# Nanobody mutations against a bacterial anti-sigma factor antagonist

The target is a bacterial anti-sigma factor antagonist: MQTKDNVQHTEHGPFSYKVLDKSAKDASGKDVNYSEVAVTGKLEFLSGSELEKNFCDIIELKSDRLVVNLKDVSFINSLGLNFLLNEYEKCQKKNIKFFISNTGSYVMKVFTITRLDTIFKLLKDGSECVGNS

The starting nanobody, numbered sequentially along its chain: EVQLVESGGGLVQAGGSLRLSCVASGISIKGAVMAWYRQPPGNERDWVATINKRVTIYADSVKGRFTVSRDNAKNTLYLQMNSLEPEDTATYYCWDIMGDIWGQGTLVTVSS

All structures and binding effects described here come from prediction rather than measurement.

## Trial 1: Val33 to Asn, Arg54 to Lys, Met98 to Gln

This combination is computed to be strongly unfavorable, and the starting nanobody remains the working design. Originally, binder Val33 rests against target Ser78 and Thr114, and binder Met98 against target Val110. Binder Arg54 hydrogen-bonds to target Asn86 and forms a salt bridge with target Glu89. The variant has no reliable pose, but replacing nonpolar contacts with amides plausibly hurts.

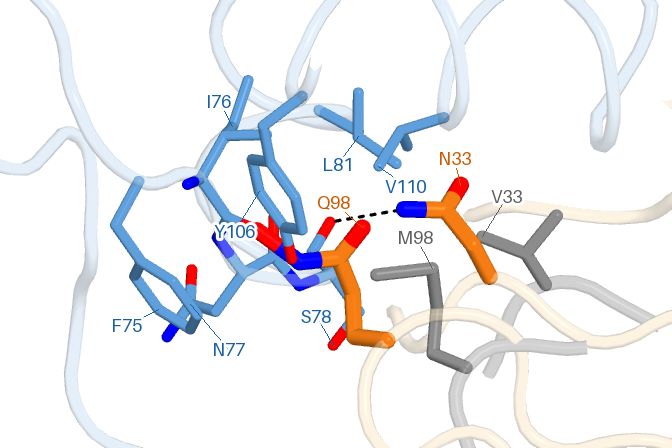
Binder Met98 to Gln and Val33 to Asn near target Ser78, Leu81 and Val110, with old side chains gray, new ones orange and target residues blue. Each close-up shows one of several predicted models, with close polar atoms joined by dashes; some don't hold up in repeat predictions, and the text doesn't count them.

## Trial 2: Lys53 to Tyr, Ile97 to Tyr

The paired tyrosines are computed to be unfavorable and are dropped. Binder Lys53 only grazes target Glu50 and Asn82, whereas binder Ile97, in CDR3, sits against target Ile113 and Thr114. An aromatic ring may be too bulky there, though the variant cannot be placed confidently enough to tell.

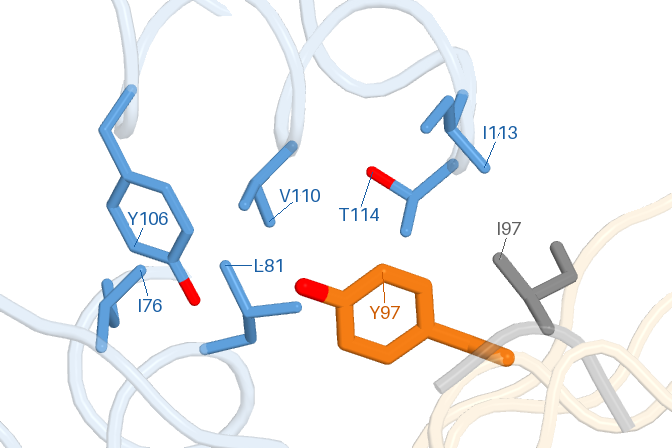
Binder Ile97 to Tyr beside target Val110, Ile113 and Thr114.

## Trial 3: Lys53 to Asn, Arg54 to Asn

These CDR2 mutations are computed to be favorable and enter the working design. Binder Asn53 lies against target Asn82, makes a backbone hydrogen bond to it, and also bonds to target Asn86. Binder Asn54 has no stable contact, so the salt bridge disappears.

Nearby, binder Asn52 gains a hydrogen bond to the backbone of target Thr114 and contact with target Leu116. The better-seated loop seems to outweigh the lost charge pair.

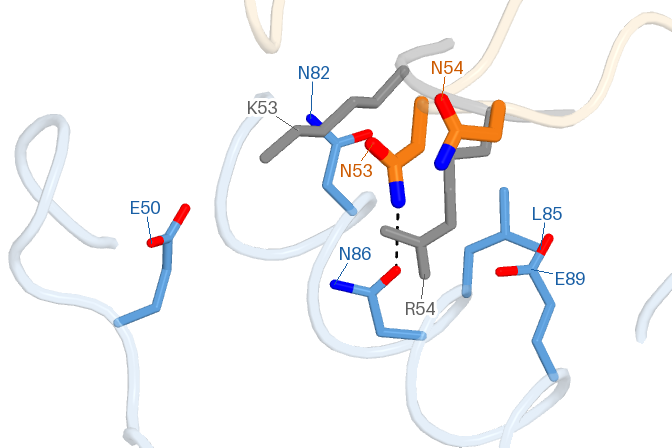
Binder Lys53 to Asn and Arg54 to Asn near target Asn82, Asn86 and Glu89.

## Trial 4: Asn53 to Tyr, Ile57 to Ala

Computed to be very unfavorable, this pair is set aside. It removes the binder's Asn53 amide and trims its Ile57, which had covered target Arg115 and Ile119. Alanine probably cannot reach that surface, but no dependable pose emerges and either mutation could be responsible.

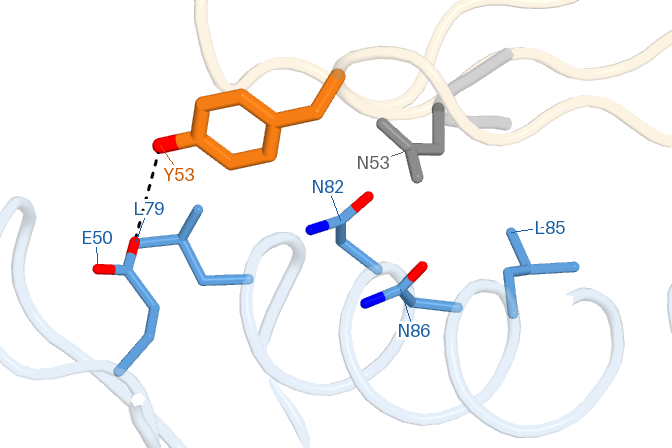
Binder Asn53 to Tyr with target Asn82, Leu85 and Asn86.

## Trial 5: Asn53 to Gly, Asn54 to Arg

The change is computed to be favorable, and both mutations carry forward. Binder Gly53 keeps the backbone hydrogen bond to target Asn82, which needs no side chain, while binder Arg54 again pairs with target Glu89. The bond to target Asn86 goes, as do the recent gains at binder Asn52. Glycine's flexibility may let the loop hold the backbone bond and salt bridge together.

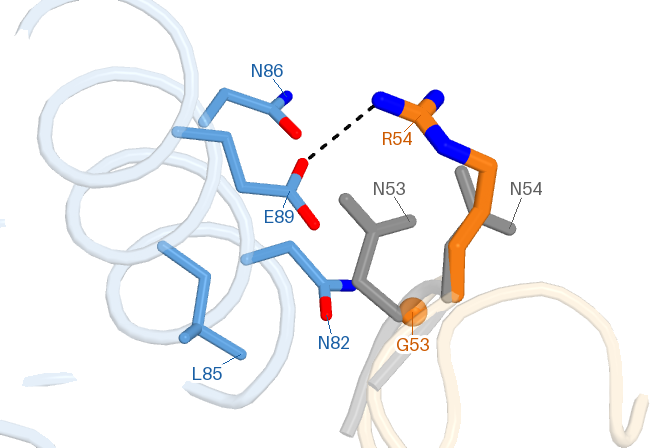
Binder Asn53 to Gly and Asn54 to Arg alongside target Asn82, Asn86 and Glu89.

## Trial 6: Gly31 to Ser, Val33 to Ile, Arg54 to Ser

Together these are computed to be strongly unfavorable, so the working design stands. Binder Ile33 adds target Leu81 to the valine's contacts, but binder positions 31 and 53 both lose their backbone hydrogen bonds to target Asn82. Binder Ser54 merely brushes target Glu89. The extra nonpolar contact apparently cannot repay those polar losses.

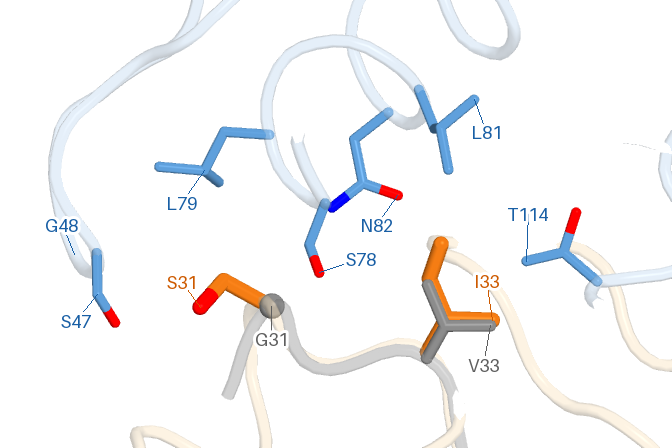
Binder Val33 to Ile and Gly31 to Ser near target Ser78, Leu81 and Asn82.

## Trial 7: Gly53 to Asn, Ile97 to Glu

This variant is computed to be unfavorable by a wide margin and is discarded. Its pose is uncertain. Since the binder accommodated Asn53 earlier, suspicion falls on its Glu97: burying a carboxylate against target Ile113 and Thr114 would mean shedding water without gaining a charged partner.

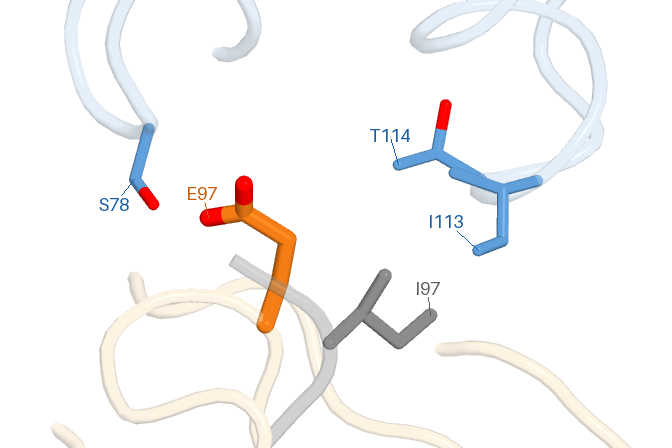
Binder Ile97 to Glu, overlaid on the earlier design's pose, with target Ser78, Ile113 and Thr114.

## Trial 8: Ala32 to Arg, Thr50 to Ser, Ile57 to Lys

The set is computed to be highly unfavorable and is not kept. Beforehand, binder Ala32 scarcely reaches target Ser78, binder Thr50 meets target Thr114, and binder Ile57 meets target Arg115 and Ile119. No trustworthy pose results, although a lysine could both lose nonpolar packing and repel target Arg115.

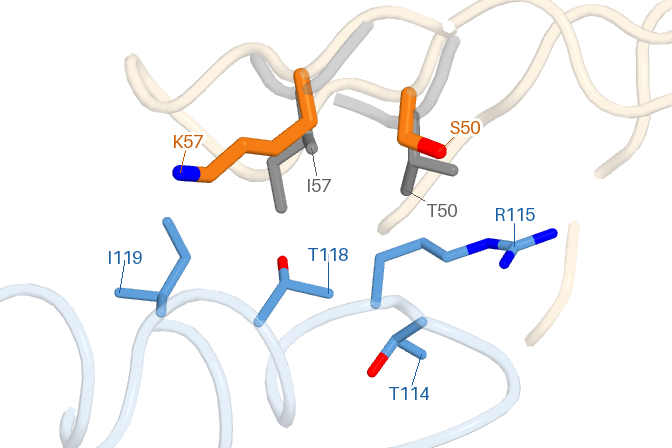
Binder Ile57 to Lys and Thr50 to Ser, overlaid on the earlier design's pose, near target Thr114, Arg115 and Ile119.

## Trial 9: Gly31 to Glu, Met98 to Glu

Adding these glutamates is computed to be very unfavorable, and neither stays. In the working design, binder Gly31 bonds through its backbone to target Asn82, and binder Met98 nestles against target Ser78, Leu81 and Val110. That largely nonpolar patch probably suits a charge poorly, though the variant's placement is unresolved.

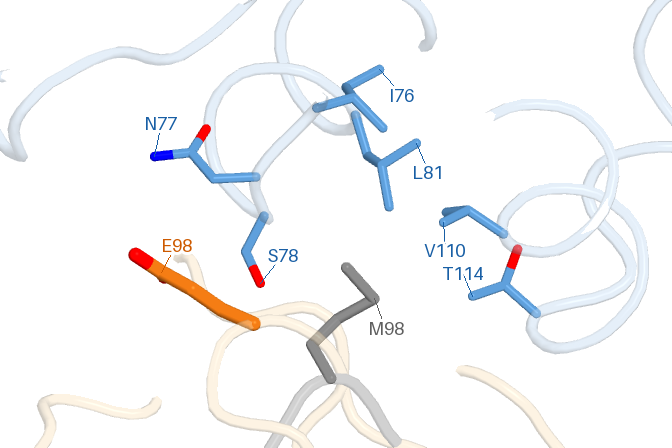
Binder Met98 to Glu among target Ser78, Leu81 and Val110.

## Trial 10: Gly31 to His, Val55 to Asp

This pairing is computed to be strongly unfavorable, leaving the working design unchanged. Binder Val55 normally leans on target Leu85, and aspartate is a poor partner for leucine. Histidine might also disturb the CDR1 backbone bond to target Asn82. Without a credible pose, both explanations remain tentative.

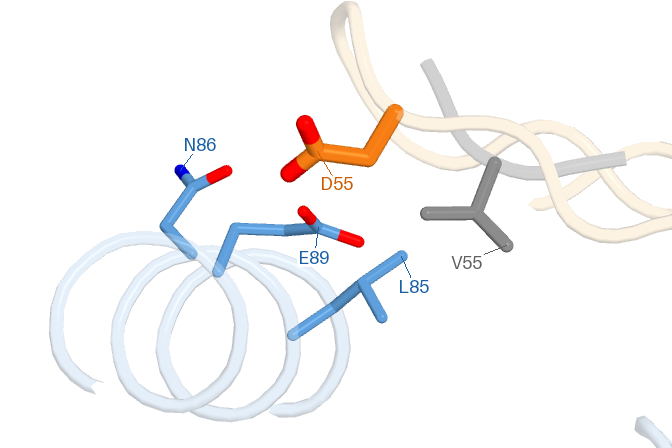
Binder Val55 to Asp near target Leu85, Asn86 and Glu89.

## Trial 11: Asn52 to Lys, Arg54 to Lys, Ile97 to Val

These substitutions are computed to be highly unfavorable and are rejected. They put a charge where binder Asn52 meets target Leu85, alter the partner of target Glu89, and shorten the side chain facing target Ile113 and Thr114. The complex is too uncertain to show which matters most.

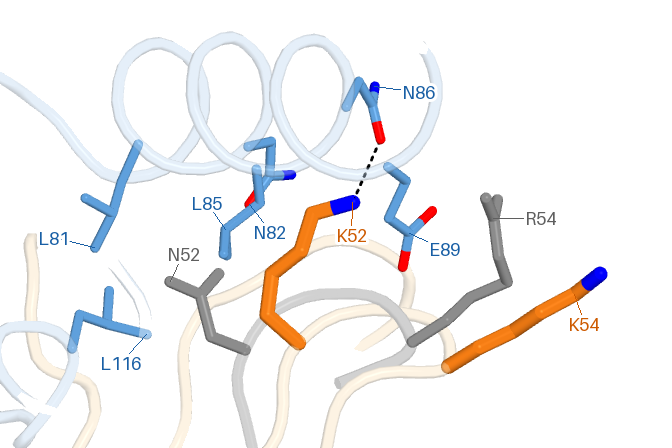
Binder Asn52 to Lys and Arg54 to Lys with target Leu85, Glu89 and Leu116.

## Trial 12: Asn52 to Leu

On its own, this mutation is computed to be favorable, and it joins the working design. Where the asparagine contacted target Leu85, binder Leu52 reaches target Leu81, Asn82, Leu85 and Leu116. The gain comes despite losing the binder's Gly53 backbone bond and Arg54 salt bridge, which suggests that this leucine-rich patch prefers a nonpolar partner.

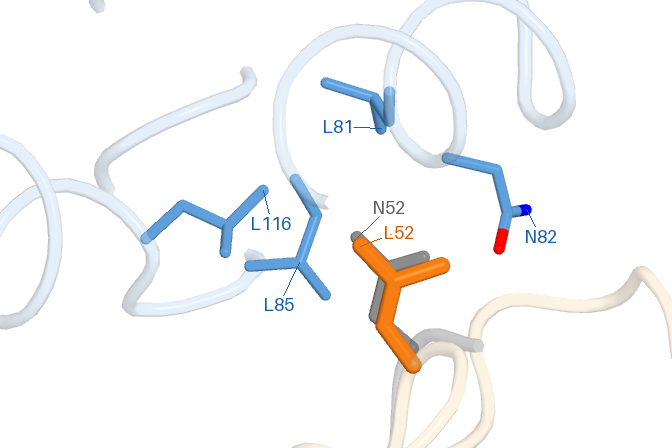
Binder Asn52 to Leu amid target Leu81, Asn82, Leu85 and Leu116.

## Trial 13: Leu52 to Val, Arg54 to Asn, Met98 to Phe

The net effect is computed to be roughly neutral, so the working design is retained. Binder Val52 keeps the leucine's partners, and binder Asn54 removes a positive charge near target Lys93. Binder Phe98 holds target Asn77, Ser78 and Leu81 but misses Val110.

Elsewhere, the binder's Gly53 backbone bond returns and its Ile57 reaches target Leu116, while its Val33 and Val55 lose some packing. These shifts may simply cancel.

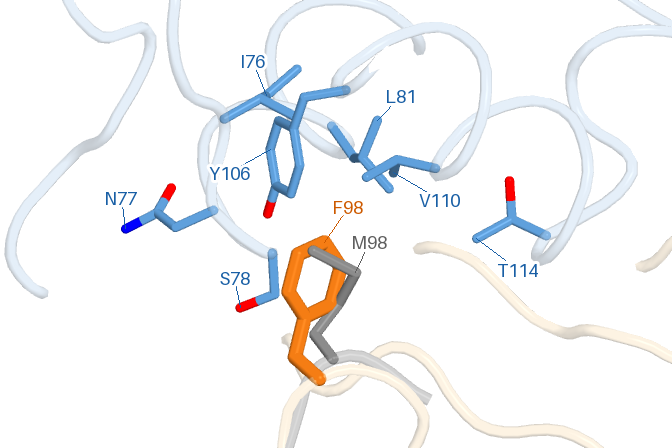
Binder Met98 to Phe beside target Asn77, Ser78, Leu81 and Val110.

## Trial 14: Gly31 to Asp, Leu52 to Ala, Met98 to Leu

This variant is computed to be favorable and becomes the working design. Binder Asp31 keeps the backbone bond to target Asn82 and adds contact with target Leu79. Binder Leu98 preserves the methionine's partners, including target Val110.

Binder Ala52 gives up most of the leucine's packing, yet the binder's Gly53 backbone bond and Arg54 salt bridge return, and its Thr50 bonds to the backbone of target Thr114. A smaller side chain may let CDR2 settle, although no single mutation can take the credit.

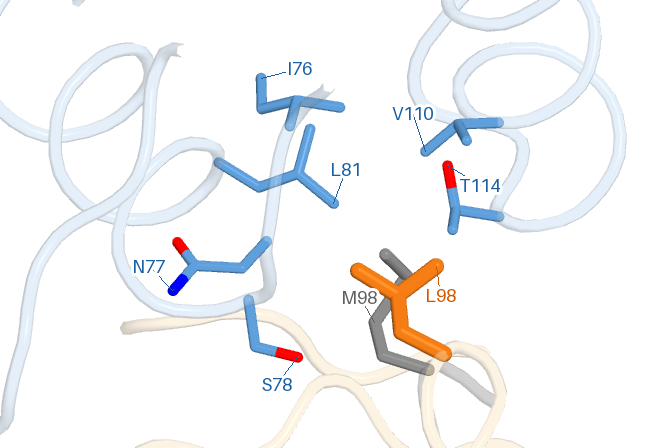
Binder Met98 to Leu with target Asn77, Ser78, Leu81 and Val110.

## Trial 15: Thr50 to Asn, Arg54 to Pro, Ile57 to Asn

Computed to be strongly unfavorable, these mutations go no further. Binder Asn50 still bonds to target Thr114 but loses the packing there, and binder Pro54 touches target Leu85 and Glu89 without a salt bridge. Binder Asn57 keeps target Ile119 but trades target Arg115 and Leu116 for a hydrogen bond to target Thr118. Binder Leu98 also slips off target Asn77 and Val110. The new bond seems poor compensation.

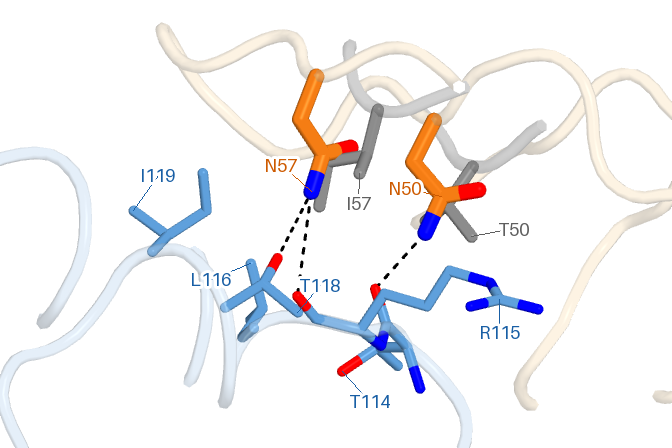
Binder Ile57 to Asn and Thr50 to Asn near target Thr114, Arg115, Thr118 and Ile119.

## Trial 16: Arg54 to Tyr, Ile57 to Tyr, Leu98 to Pro

The combination is computed to be very unfavorable and is abandoned. It removes the charge facing target Glu89 and adds bulk near target Arg115, Leu116 and Ile119. Proline could also distort CDR3 where it meets target Leu81 and Val110, but there is no convincing pose to check.

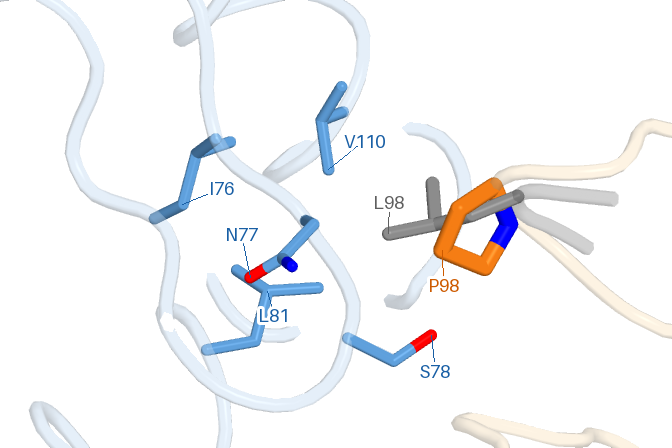
Binder Leu98 to Pro next to target Asn77, Leu81 and Val110.

## Trial 17: Arg54 to Leu, Ile97 to Leu

Taken together, the leucines are computed to be highly unfavorable, and neither is adopted. Binder Leu54 cannot form a salt bridge with target Glu89, but earlier designs tolerated that loss. This hints that branching matters at binder position 97, against target Ile113 and Thr114, although the pose is undetermined.

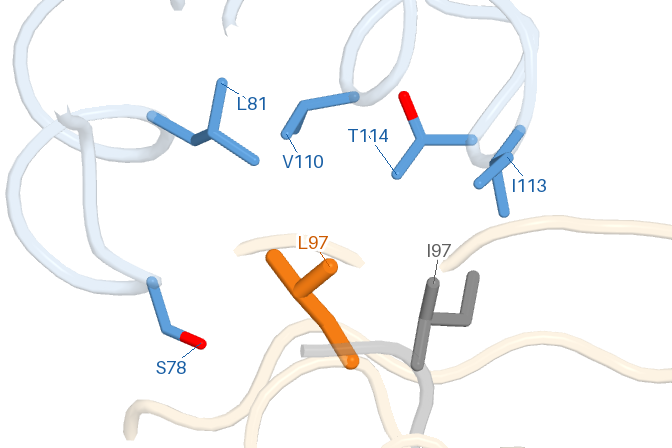
Binder Ile97 to Leu beside target Val110, Ile113 and Thr114.

## The final design and what the target wants

The best design comes from trial 14: EVQLVESGGGLVQAGGSLRLSCVASGISIKDAVMAWYRQPPGNERDWVATIAGRVTIYADSVKGRFTVSRDNAKNTLYLQMNSLEPEDTATYYCWDILGDIWGQGTLVTVSS

It differs from the start by Gly31 to Asp, Asn52 to Ala, Lys53 to Gly and Met98 to Leu. It is computed to be far more favorable, with a confidently predicted interface.

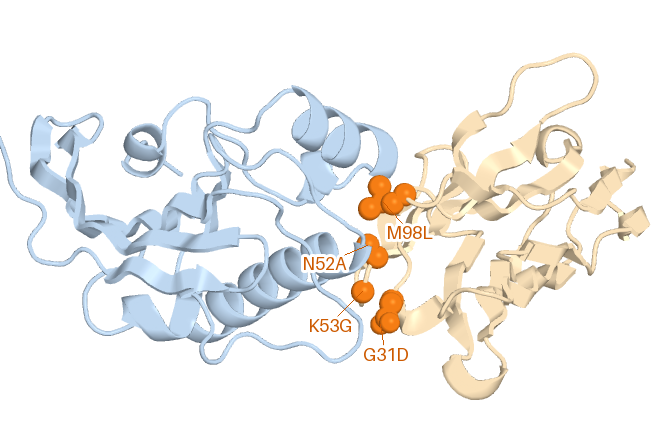
The final complex, with the target pale blue, the binder pale orange and side chains that differ from the start as orange spheres.

The predictions favor a mostly nonpolar binder surface laid across the target's helices. Binder Trp95 and Ile97 cover target Ile113, binder Val33 meets target Ser78, Leu81 and Thr114, and binder Leu98 reaches target Leu81 and Val110. Binder Val55 lies on target Leu85, binder Ile57 spans target Arg115, Leu116 and Ile119, and framework Trp47 also contacts target Arg115. The tryptophans are never varied, so their importance rests on contacts alone.

Around this core, the models favor backbone hydrogen bonds from binder Asp31 and Gly53 to target Asn82, and a bond from binder Thr50 to target Thr114. Binder position 52 appears to prefer a nonpolar residue, with leucine supplying packing and alanine perhaps leaving room for neighboring bonds. Binder Arg54 pairs with target Glu89, though designs can improve without that bridge.

The predictions argue against charged or polar replacements at binder positions 33, 55, 57, 97 and 98, tyrosine at 53, and proline at 54 or 98. Every variant replacing binder Ile57 or Ile97 fares worse, making isoleucine the safest choice at both. These warnings all come from combined mutations, so they are firmer as a pattern than for any one substitution.